The target is a DUF7344 domain-containing protein from Halobacteria.

Target sequence: MSDEDTVEKHLSIIHHALRAARRRRVIQLMAERENKAISVRFLASQITAWEHDLPVEQATGEPYRNAYNALSQTHLPTLTDAGIIIYDSQRQVVSPGKNLQLAVLLVATNRPTVDILYEPDAQDEDESTESVNG

Starting minibinder sequence: SEREEKEAKLKRNFLKKLSKLLFKFVKRWLKAQEEENPEEKKEKAISKYLKKVKKVHADVRARLRRIRAAQ

Predicted structure:
Amino acid sequence: MSDEDTVEKHLSIIHHALRAARRRRVIQLMAERENKAISVRFLASQITAWEHDLPVEQATGEPYRNAYNALSQTHLPTLTDAGIIIYDSQRQVVSPGKNLQLAVLLVATNRPTVDILYEPDAQDEDESTESVNG
Amino acid sequence: SEREEKEAKLKRNFLKKLSKLLFKFVKRWLKAQEEENPEEKKEKAISKYLKKVKKVHADVRARLRRIRAAQ
């Protein structure tokens, strides 16, 4: 397999891992906590609070269980396959993988790129605002 | 319109430039992981990538502004 094929394979795996908002949020949470090990319970609570616009203290019940199950069954294994995290499924703890810093960088640079692609013209924004009020 | 076509072409070229930069960065990143002391090489790859991405972002924003300011 050529060097270029290897790079494209890794890029495909990493892009797949970054396609879900929940997985991007996990990456951000790990970066915010200085790349320390984090419990799956903490991740599930934070994701539930973020998704439902709740204080973390109210991120409980069925939405919390759904986030926890999705993390353990799907999202954490996907991040593991990309080398972004190390998931200890027995202890239910997540720690940095060798590609975490790469993933953090890609998440951080995506926002300016999206802003450029979808930033409205100031004139169009004014017309849209008038249409909504009209 | 002609303005919308210019913006679309600019945005496609912008994405192509970013794709090439990302490819080179990931190649450097993977090679750095093979090194005995990979962290220095990883930091250099990150710094180079960020510098080039920032330049591409600034250039595209400037070109978009000029297209939108034209009649």

All structures and binding effects here are computed, and would take experiments to confirm.

Is the binder substitution Val26→Met predicted to be deleterious to binding of the target?

Prediction: No; it is advantageous, and this mutant becomes the running best. On the binder's first helix, Val26 reaches only target Val7. Methionine keeps that contact and extends to target His10, Leu11 and Leu102. Its longer, flexible side chain probably fills a largely hydrophobic space that valine leaves open.

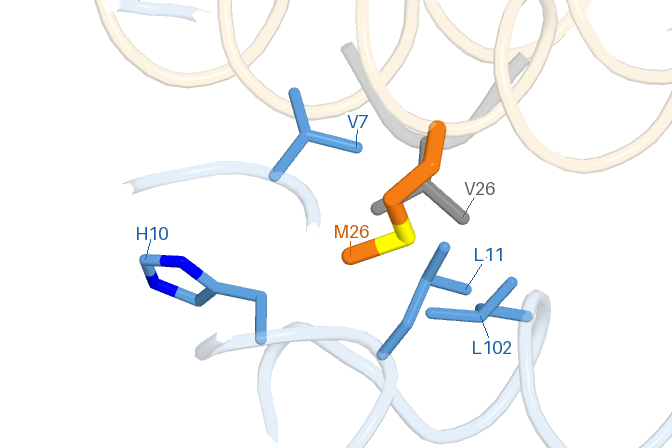
Binder Val26→Met, with the old side chain in gray, the new one in orange, and target Val7, His10, Leu11 and Leu102 in blue. Only one of the repeated predictions is pictured each time, with dashes for its possible hydrogen bonds; a bond that most other predictions lack is treated as absent in the text.

Is the Arg3→Gln mutant expected to bind the target more tightly than the running best?

Prediction: No, binding is essentially unchanged, and Arg3 stays. Near the start of the first helix, the arginine forms a salt bridge with target Asp121, while glutamine makes no lasting contact. That bridge appears to contribute little.

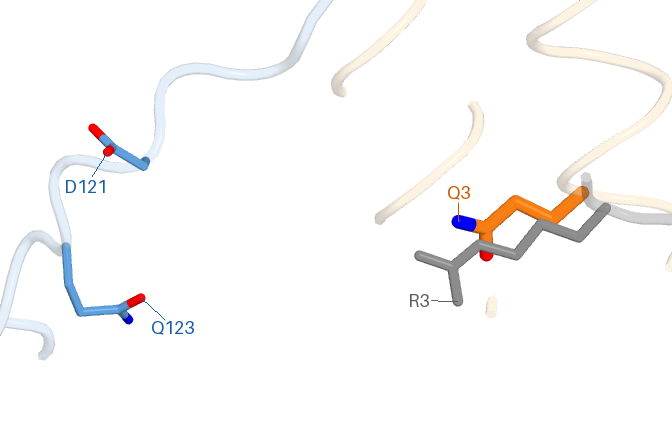
Binder Arg3→Gln, with target Asp121 and Gln123.

Does the Arg3→Glu + Leu22→Met + Ile46→Trp mutant lose predicted affinity for the target?

Prediction: Yes, affinity is lost, and the mutant is set aside. Binder Glu3 gives up the bridge to target Asp121, and binder Met22 trades target Leu11 for His15 and Leu106. On the second helix, Trp46 keeps target Leu105 and adds Thr109. The binder's Phe23 and Phe25 also change partners, suggesting disturbed packing, but no single substitution can be blamed.

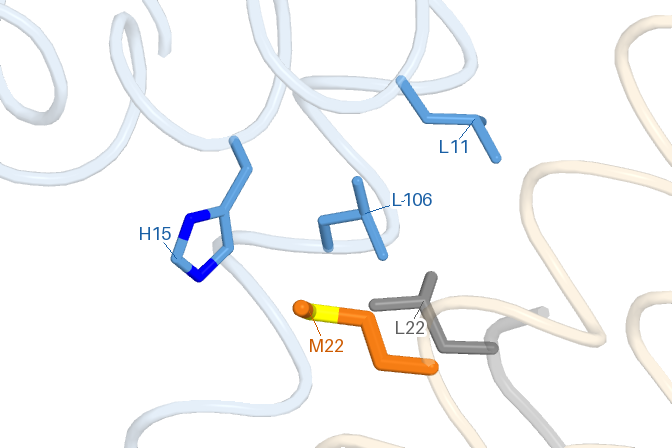
Binder Leu22→Met, with target Leu11, His15 and Leu106.

Is modelled binding impaired by Leu30→Gln?

Prediction: Yes, severely, so Leu30 stays. This first-helix leucine rests against target Val7 and His10. Glutamine keeps both contacts and even adds a hydrogen bond to His10, while binder Met26 loses that histidine and binder Lys42 loses its bond to the backbone of target Lys98. The new hydrogen bond may not repay the cost of taking a polar amide out of water.

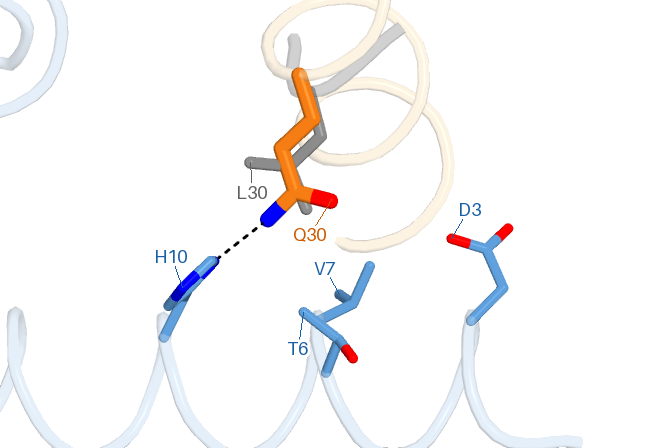
Binder Leu30→Gln, with target Asp3, Thr6, Val7 and His10.

Is predicted binding preserved, improved, or reduced following Lys27→Arg + Glu39→Asp + Leu50→Phe?

Prediction: Preserved, and the running best stands. Binder Arg27 still touches target Val7 and adds a salt bridge to Asp3. On the binder's second helix, Asp39 loses a faint contact with target Gln101, and Phe50 reaches target Thr109 as well as Leu105. The added contacts bring no net benefit in this combination.

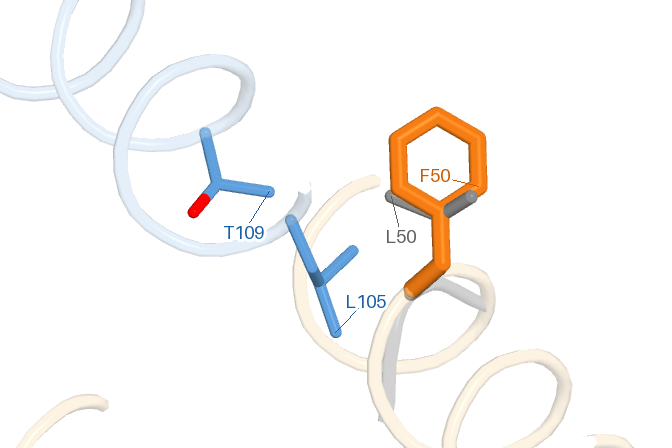
Binder Leu50→Phe, with target Leu105 and Thr109.

Is Gln33→Ile + His57→Met + Arg68→Asn predicted to be deleterious to binding?

Prediction: Yes, strongly deleterious, and none is kept. Binder Ile33 stays against target Lys98 but cannot make glutamine's hydrogen bond to Asn99. Binder Met57 still covers target Pro112 and Ile116, and touches Thr113 without histidine's hydrogen bond. Binder Asn68 leaves target Asp121 and only grazes Pro120. The lost hydrogen bonds are a plausible cause, though the effects cannot be separated.

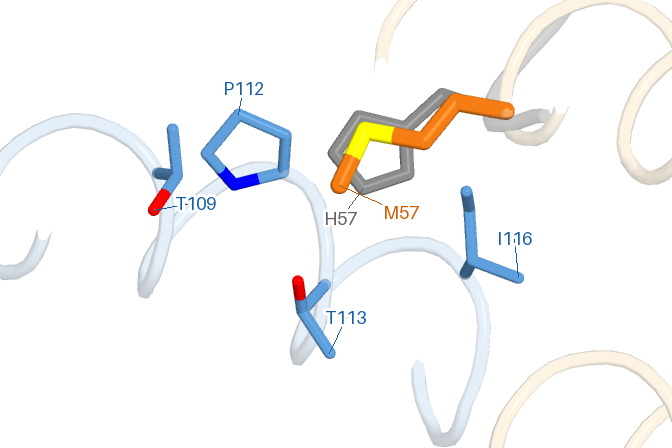
Binder His57→Met, with target Thr109, Pro112, Thr113 and Ile116.

Is the Leu15→Gly + Lys42→Arg + Leu64→Phe mutant expected to bind more tightly than the running best?

Prediction: No; binding is much weaker, and the mutant is dropped. Glycine removes binder Leu15's contact with target Leu117 and may also loosen the first helix. Binder Arg42 loses lysine's hydrogen bond to the backbone of target Lys98. Binder Phe64 lies against target Ile116 and Pro120, where leucine hardly reaches Ile116, but the extra packing does not rescue the set.

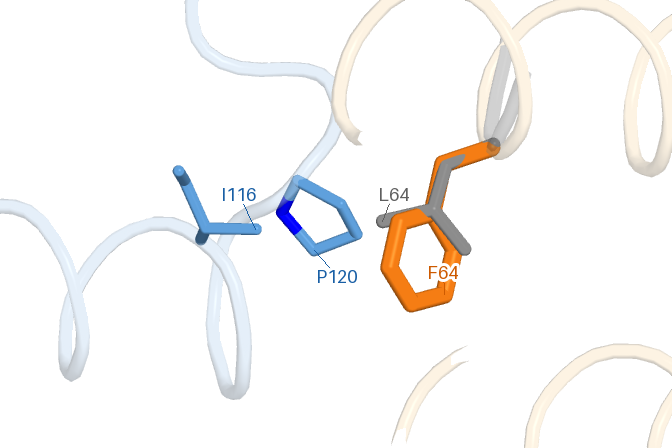
Binder Leu64→Phe, with the old binder laid onto the new pose beside target Ile116 and Pro120.

Does the Lys11→Val mutant lose computed affinity for the target?

Prediction: Yes, affinity is lost, so Lys11 stays. This first-helix lysine both leans on target Leu117 and donates a hydrogen bond to its backbone. Valine retains only the packing, which suggests that the long reach and terminal amino group matter.

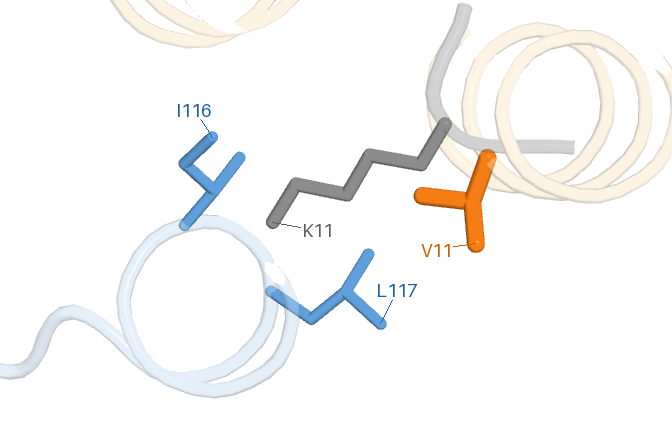
Binder Lys11→Val, with target Ile116 and Leu117.

Is predicted binding impaired by Arg61→Tyr?

Prediction: Yes, impaired, and Arg61 is retained. From the binder's second helix, arginine and tyrosine both sit against target Ile116, so the contacts do not explain the difference.

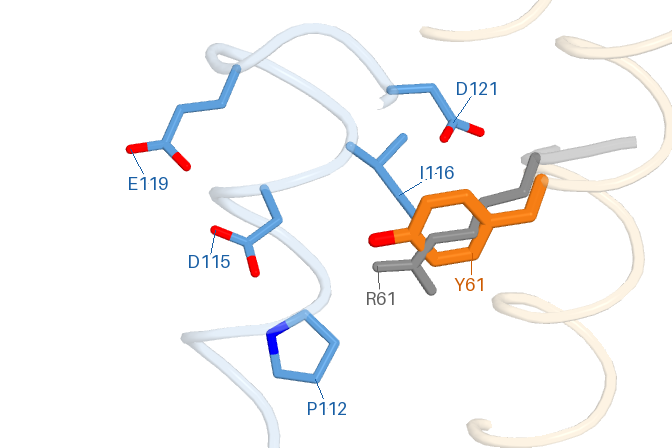
Binder Arg61→Tyr, with target Pro112, Asp115, Ile116, Glu119 and Asp121.

Is modelled binding preserved, improved, or reduced following Leu30→Ile?

Prediction: Preserved, and the running best keeps leucine. Isoleucine holds on to target Val7 and His10 and adds Thr6. Binder Met26 loses target His10 here too, so that loss alone is unlikely to explain the Gln30 result. Binder position 30 seems to prefer an aliphatic side chain, with some freedom in its branching.

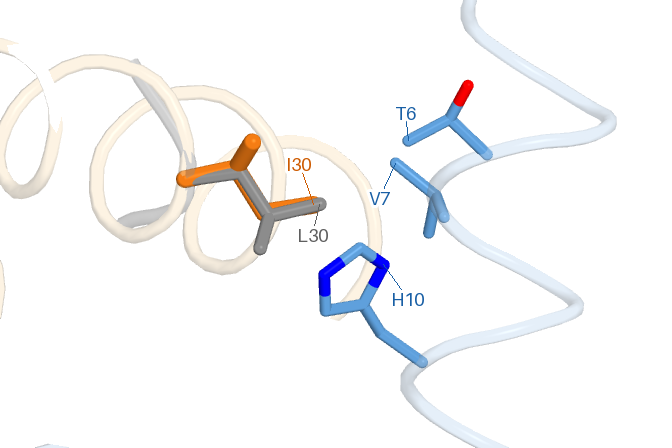
Binder Leu30→Ile, with target Thr6, Val7 and His10.

Is Glu39→Phe predicted to be deleterious to binding?

Prediction: No, it is neutral, and it is not adopted. Glu39, on the binder's second helix, only brushes target Gln101, and phenylalanine finds no stable partner. Elsewhere, binder Val60 gains target Ile116 and binder Met26 loses target His10. Position 39 is probably too peripheral to matter much.

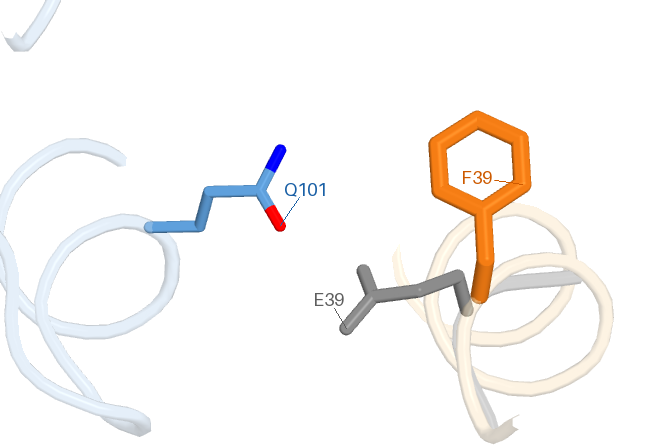
Binder Glu39→Phe, with target Gln101.

Is the Lys42→Asp mutant expected to bind more tightly than the running best?

Prediction: No; binding is weaker, so Lys42 stays. The second-helix lysine donates a hydrogen bond to the backbone of target Lys98, whereas the short, acidic aspartate merely skims Gln101. Binder Trp29 and Gln33 also lose their bonds to target Asn99, suggesting that the lysine helps hold this polar cluster in place.

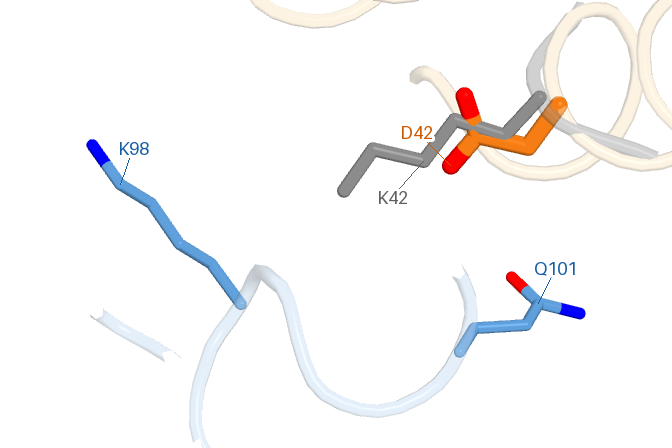
Binder Lys42→Asp, with target Lys98 and Gln101.

Does the Arg3→Lys + Trp29→Leu + Leu50→Ser mutant lose predicted affinity?

Prediction: Yes, a great deal, and it is discarded. Binder Lys3 does not keep the bridge to target Asp121. Binder Leu29 still meets target Leu102 but lacks the ring NH that bonds to Asn99. Binder Ser50 scarcely reaches target Leu105, which binder Ile46 also loses. Thinner packing and lost hydrogen bonding could both contribute.

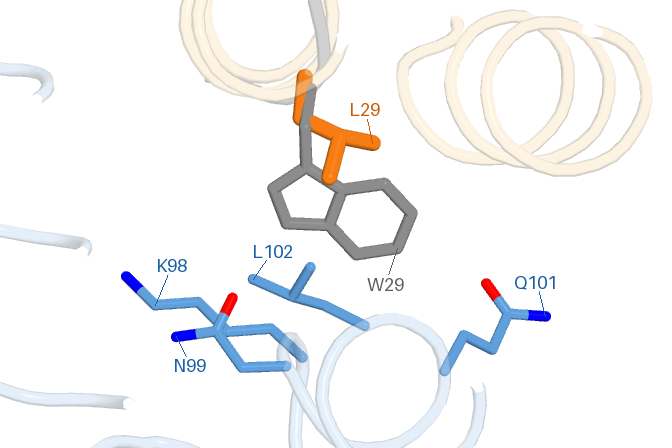
Binder Trp29→Leu, with target Lys98, Asn99, Gln101 and Leu102.

Is computed binding impaired by Leu64→Tyr?

Prediction: Yes, impaired, and Leu64 remains. Late in the binder's second helix, leucine lightly touches target Ile116, while tyrosine settles against Pro120 instead. A bulky ring may fit poorly here, which would be consistent with the mutant carrying Phe64, but the contacts show no clear cause.

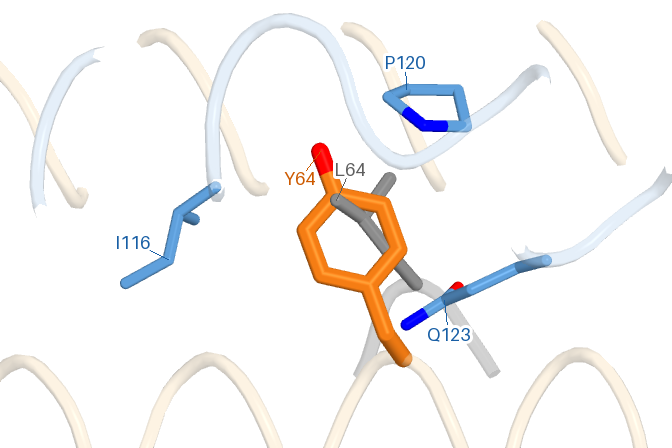
Binder Leu64→Tyr, with target Ile116, Pro120 and Gln123.

Is predicted binding preserved, improved, or reduced following Met26→Tyr + Val53→Gln + His57→Glu?

Prediction: Greatly reduced, and nothing is carried forward. The mutant cannot be placed reliably on the target, so its contacts are unknown. In the running best, Met26 nestles among target Val7, His10, Leu11 and Leu102, binder His57 bonds to target Thr113, and binder Val53 has no regular partner. A rigid ring at 26 or a charge at 57, beside target Pro112 and Ile116, could be responsible.

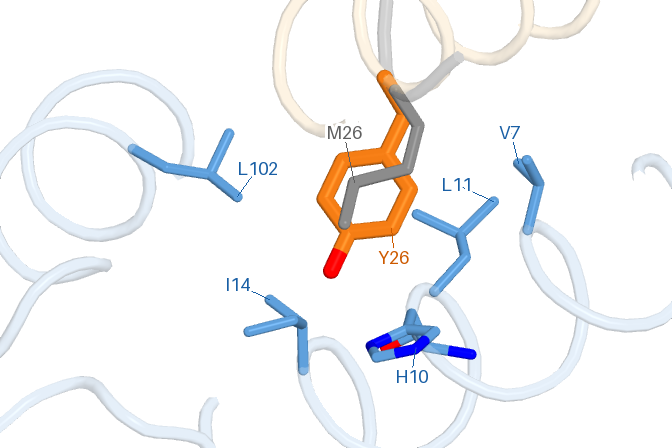
Binder Met26→Tyr, with target Val7, His10, Leu11, Ile14 and Leu102.

Is Leu22→Gln predicted to be deleterious to binding?

Prediction: No; it is advantageous, and Gln22 joins Met26 in the running best. Leucine contacts target Leu11, whereas glutamine lies against Leu106. Its first-helix neighbors adjust: Leu18 gains target Thr109, Phe23 exchanges target Glu4 and Val7 for Leu11, and Met26 exchanges target Val7 for Leu106. The benefit may come from this reseating, although touching Leu106 is no guarantee, since binder Met22 does so in an unfavorable combination.

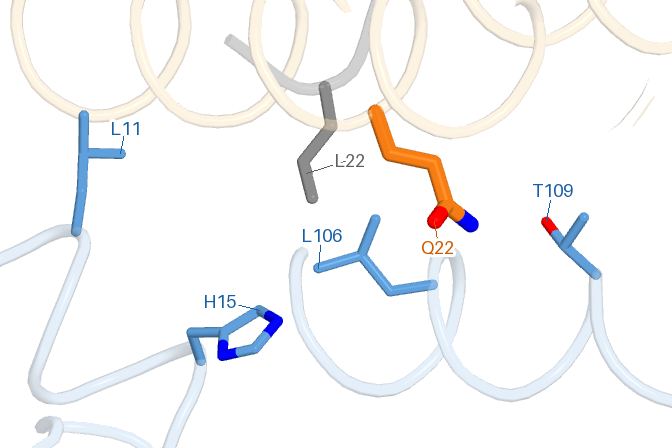
Binder Leu22→Gln, with target Leu11, His15, Leu106 and Thr109.

Is the Leu30→Tyr + Glu43→Asp + Val60→Thr mutant expected to bind more tightly than the running best?

Prediction: No; binding is weaker, and the mutant is left behind. Binder Leu30 now contacts target His10, Leu11 and Ile14. Tyrosine gives up Ile14, reaches Leu102 and hydrogen-bonds to Asn99. Before and after, binder position 43 has no persistent contact and position 60 only grazes target Ile116. Tyr30 is therefore the likeliest cause, though it is not tested alone.

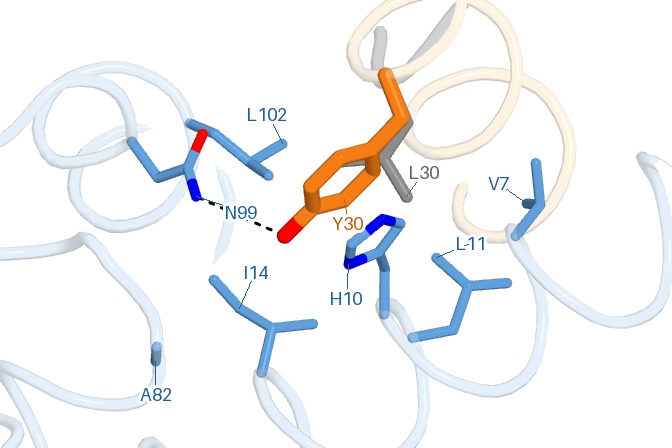
Binder Leu30→Tyr, with target residues including His10, Leu11, Ile14, Asn99 and Leu102.

Does the Ser19→Ala + Gln33→Glu + Ile46→Met mutant lose modelled affinity?

Prediction: No, it gains affinity, and all three substitutions enter the running best. Binder Ala19, like serine, makes no lasting target contact, but may stabilize the first helix. Binder Glu33 loses glutamine's hydrogen bonds to target Lys98 and Asn99, and binder Met46 keeps isoleucine's partners, target Gln101 and Leu105. Meanwhile binder Gln22 gains a hydrogen bond to target His15, and binder Phe23 returns to target Glu4 and Val7. The credit belongs to the set as a whole.

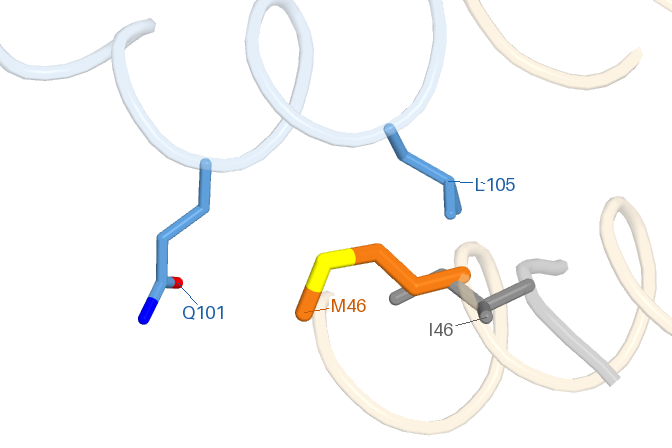
Binder Ile46→Met, with target Gln101 and Leu105.

Is predicted binding impaired by Phe25→Lys?

Prediction: Yes, severely, so Phe25 stays. This first-helix ring lies across target Leu102, Leu105 and Leu106. With lysine, no reliable model of the complex emerges. The likely reason is that a charged side chain is a poor partner for this patch of leucines.

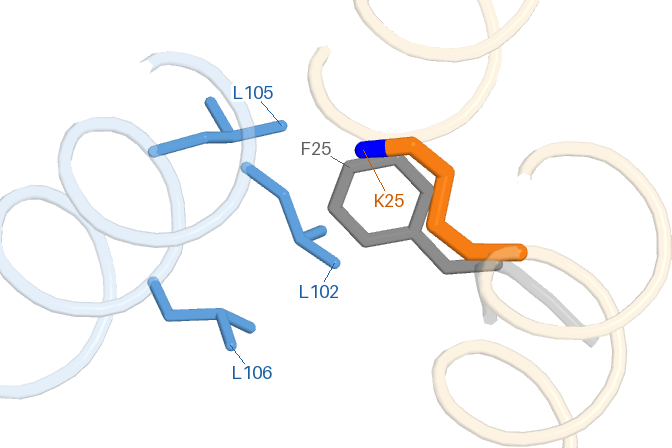
Binder Phe25→Lys, with target Leu102, Leu105 and Leu106.

The best design overall carries Ser19→Ala + Leu22→Gln + Val26→Met + Gln33→Glu + Ile46→Met. It is predicted to bind far better than the starting design, and its interface is modelled with confidence.

Final sequence: SEREEKEAKLKRNFLKKLAKLQFKFMKRWLKAEEEENPEEKKEKAMSKYLKKVKKVHADVRARLRRIRAAQ

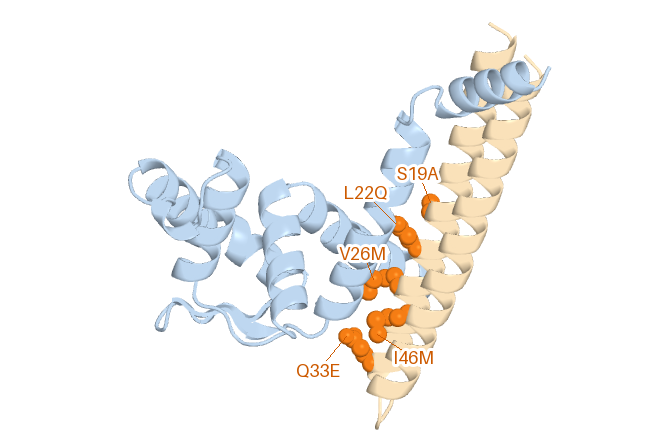
The whole final complex, with the target in pale blue, the binder in pale orange, and side chains that differ from the start as orange spheres.

The predictions favor a binder that covers the target's hydrophobic helical surface, from Val7 and Leu11 across Leu102, Leu105 and Leu106 to Ile116 and Leu117. On the binder, that means phenylalanine at 25, a long, flexible methionine at 26, and leucine or isoleucine at 30. Binder Phe14, Leu15, Leu18, Phe23, Met46 and Tyr49 extend the modelled packing, though none is tested alone.

They also favor particular polar residues on the binder: glutamine over leucine at 22, lysines at 11 and 42 that can reach the target's backbone, and arginine over tyrosine at 61. Binder Trp29 and His57, which combine packing with hydrogen bonds to target Asn99 and Thr113, look worth keeping, on evidence from combined substitutions only. Binder positions 3 and 39 appear more forgiving.

The predictions argue against lysine at 25, glutamine at 30, short replacements for the lysines at 11 and 42, and tyrosine at 61 or 64. An added contact or hydrogen bond is not enough by itself: what they seem to reward is a side chain whose size and polarity suit the surface it meets.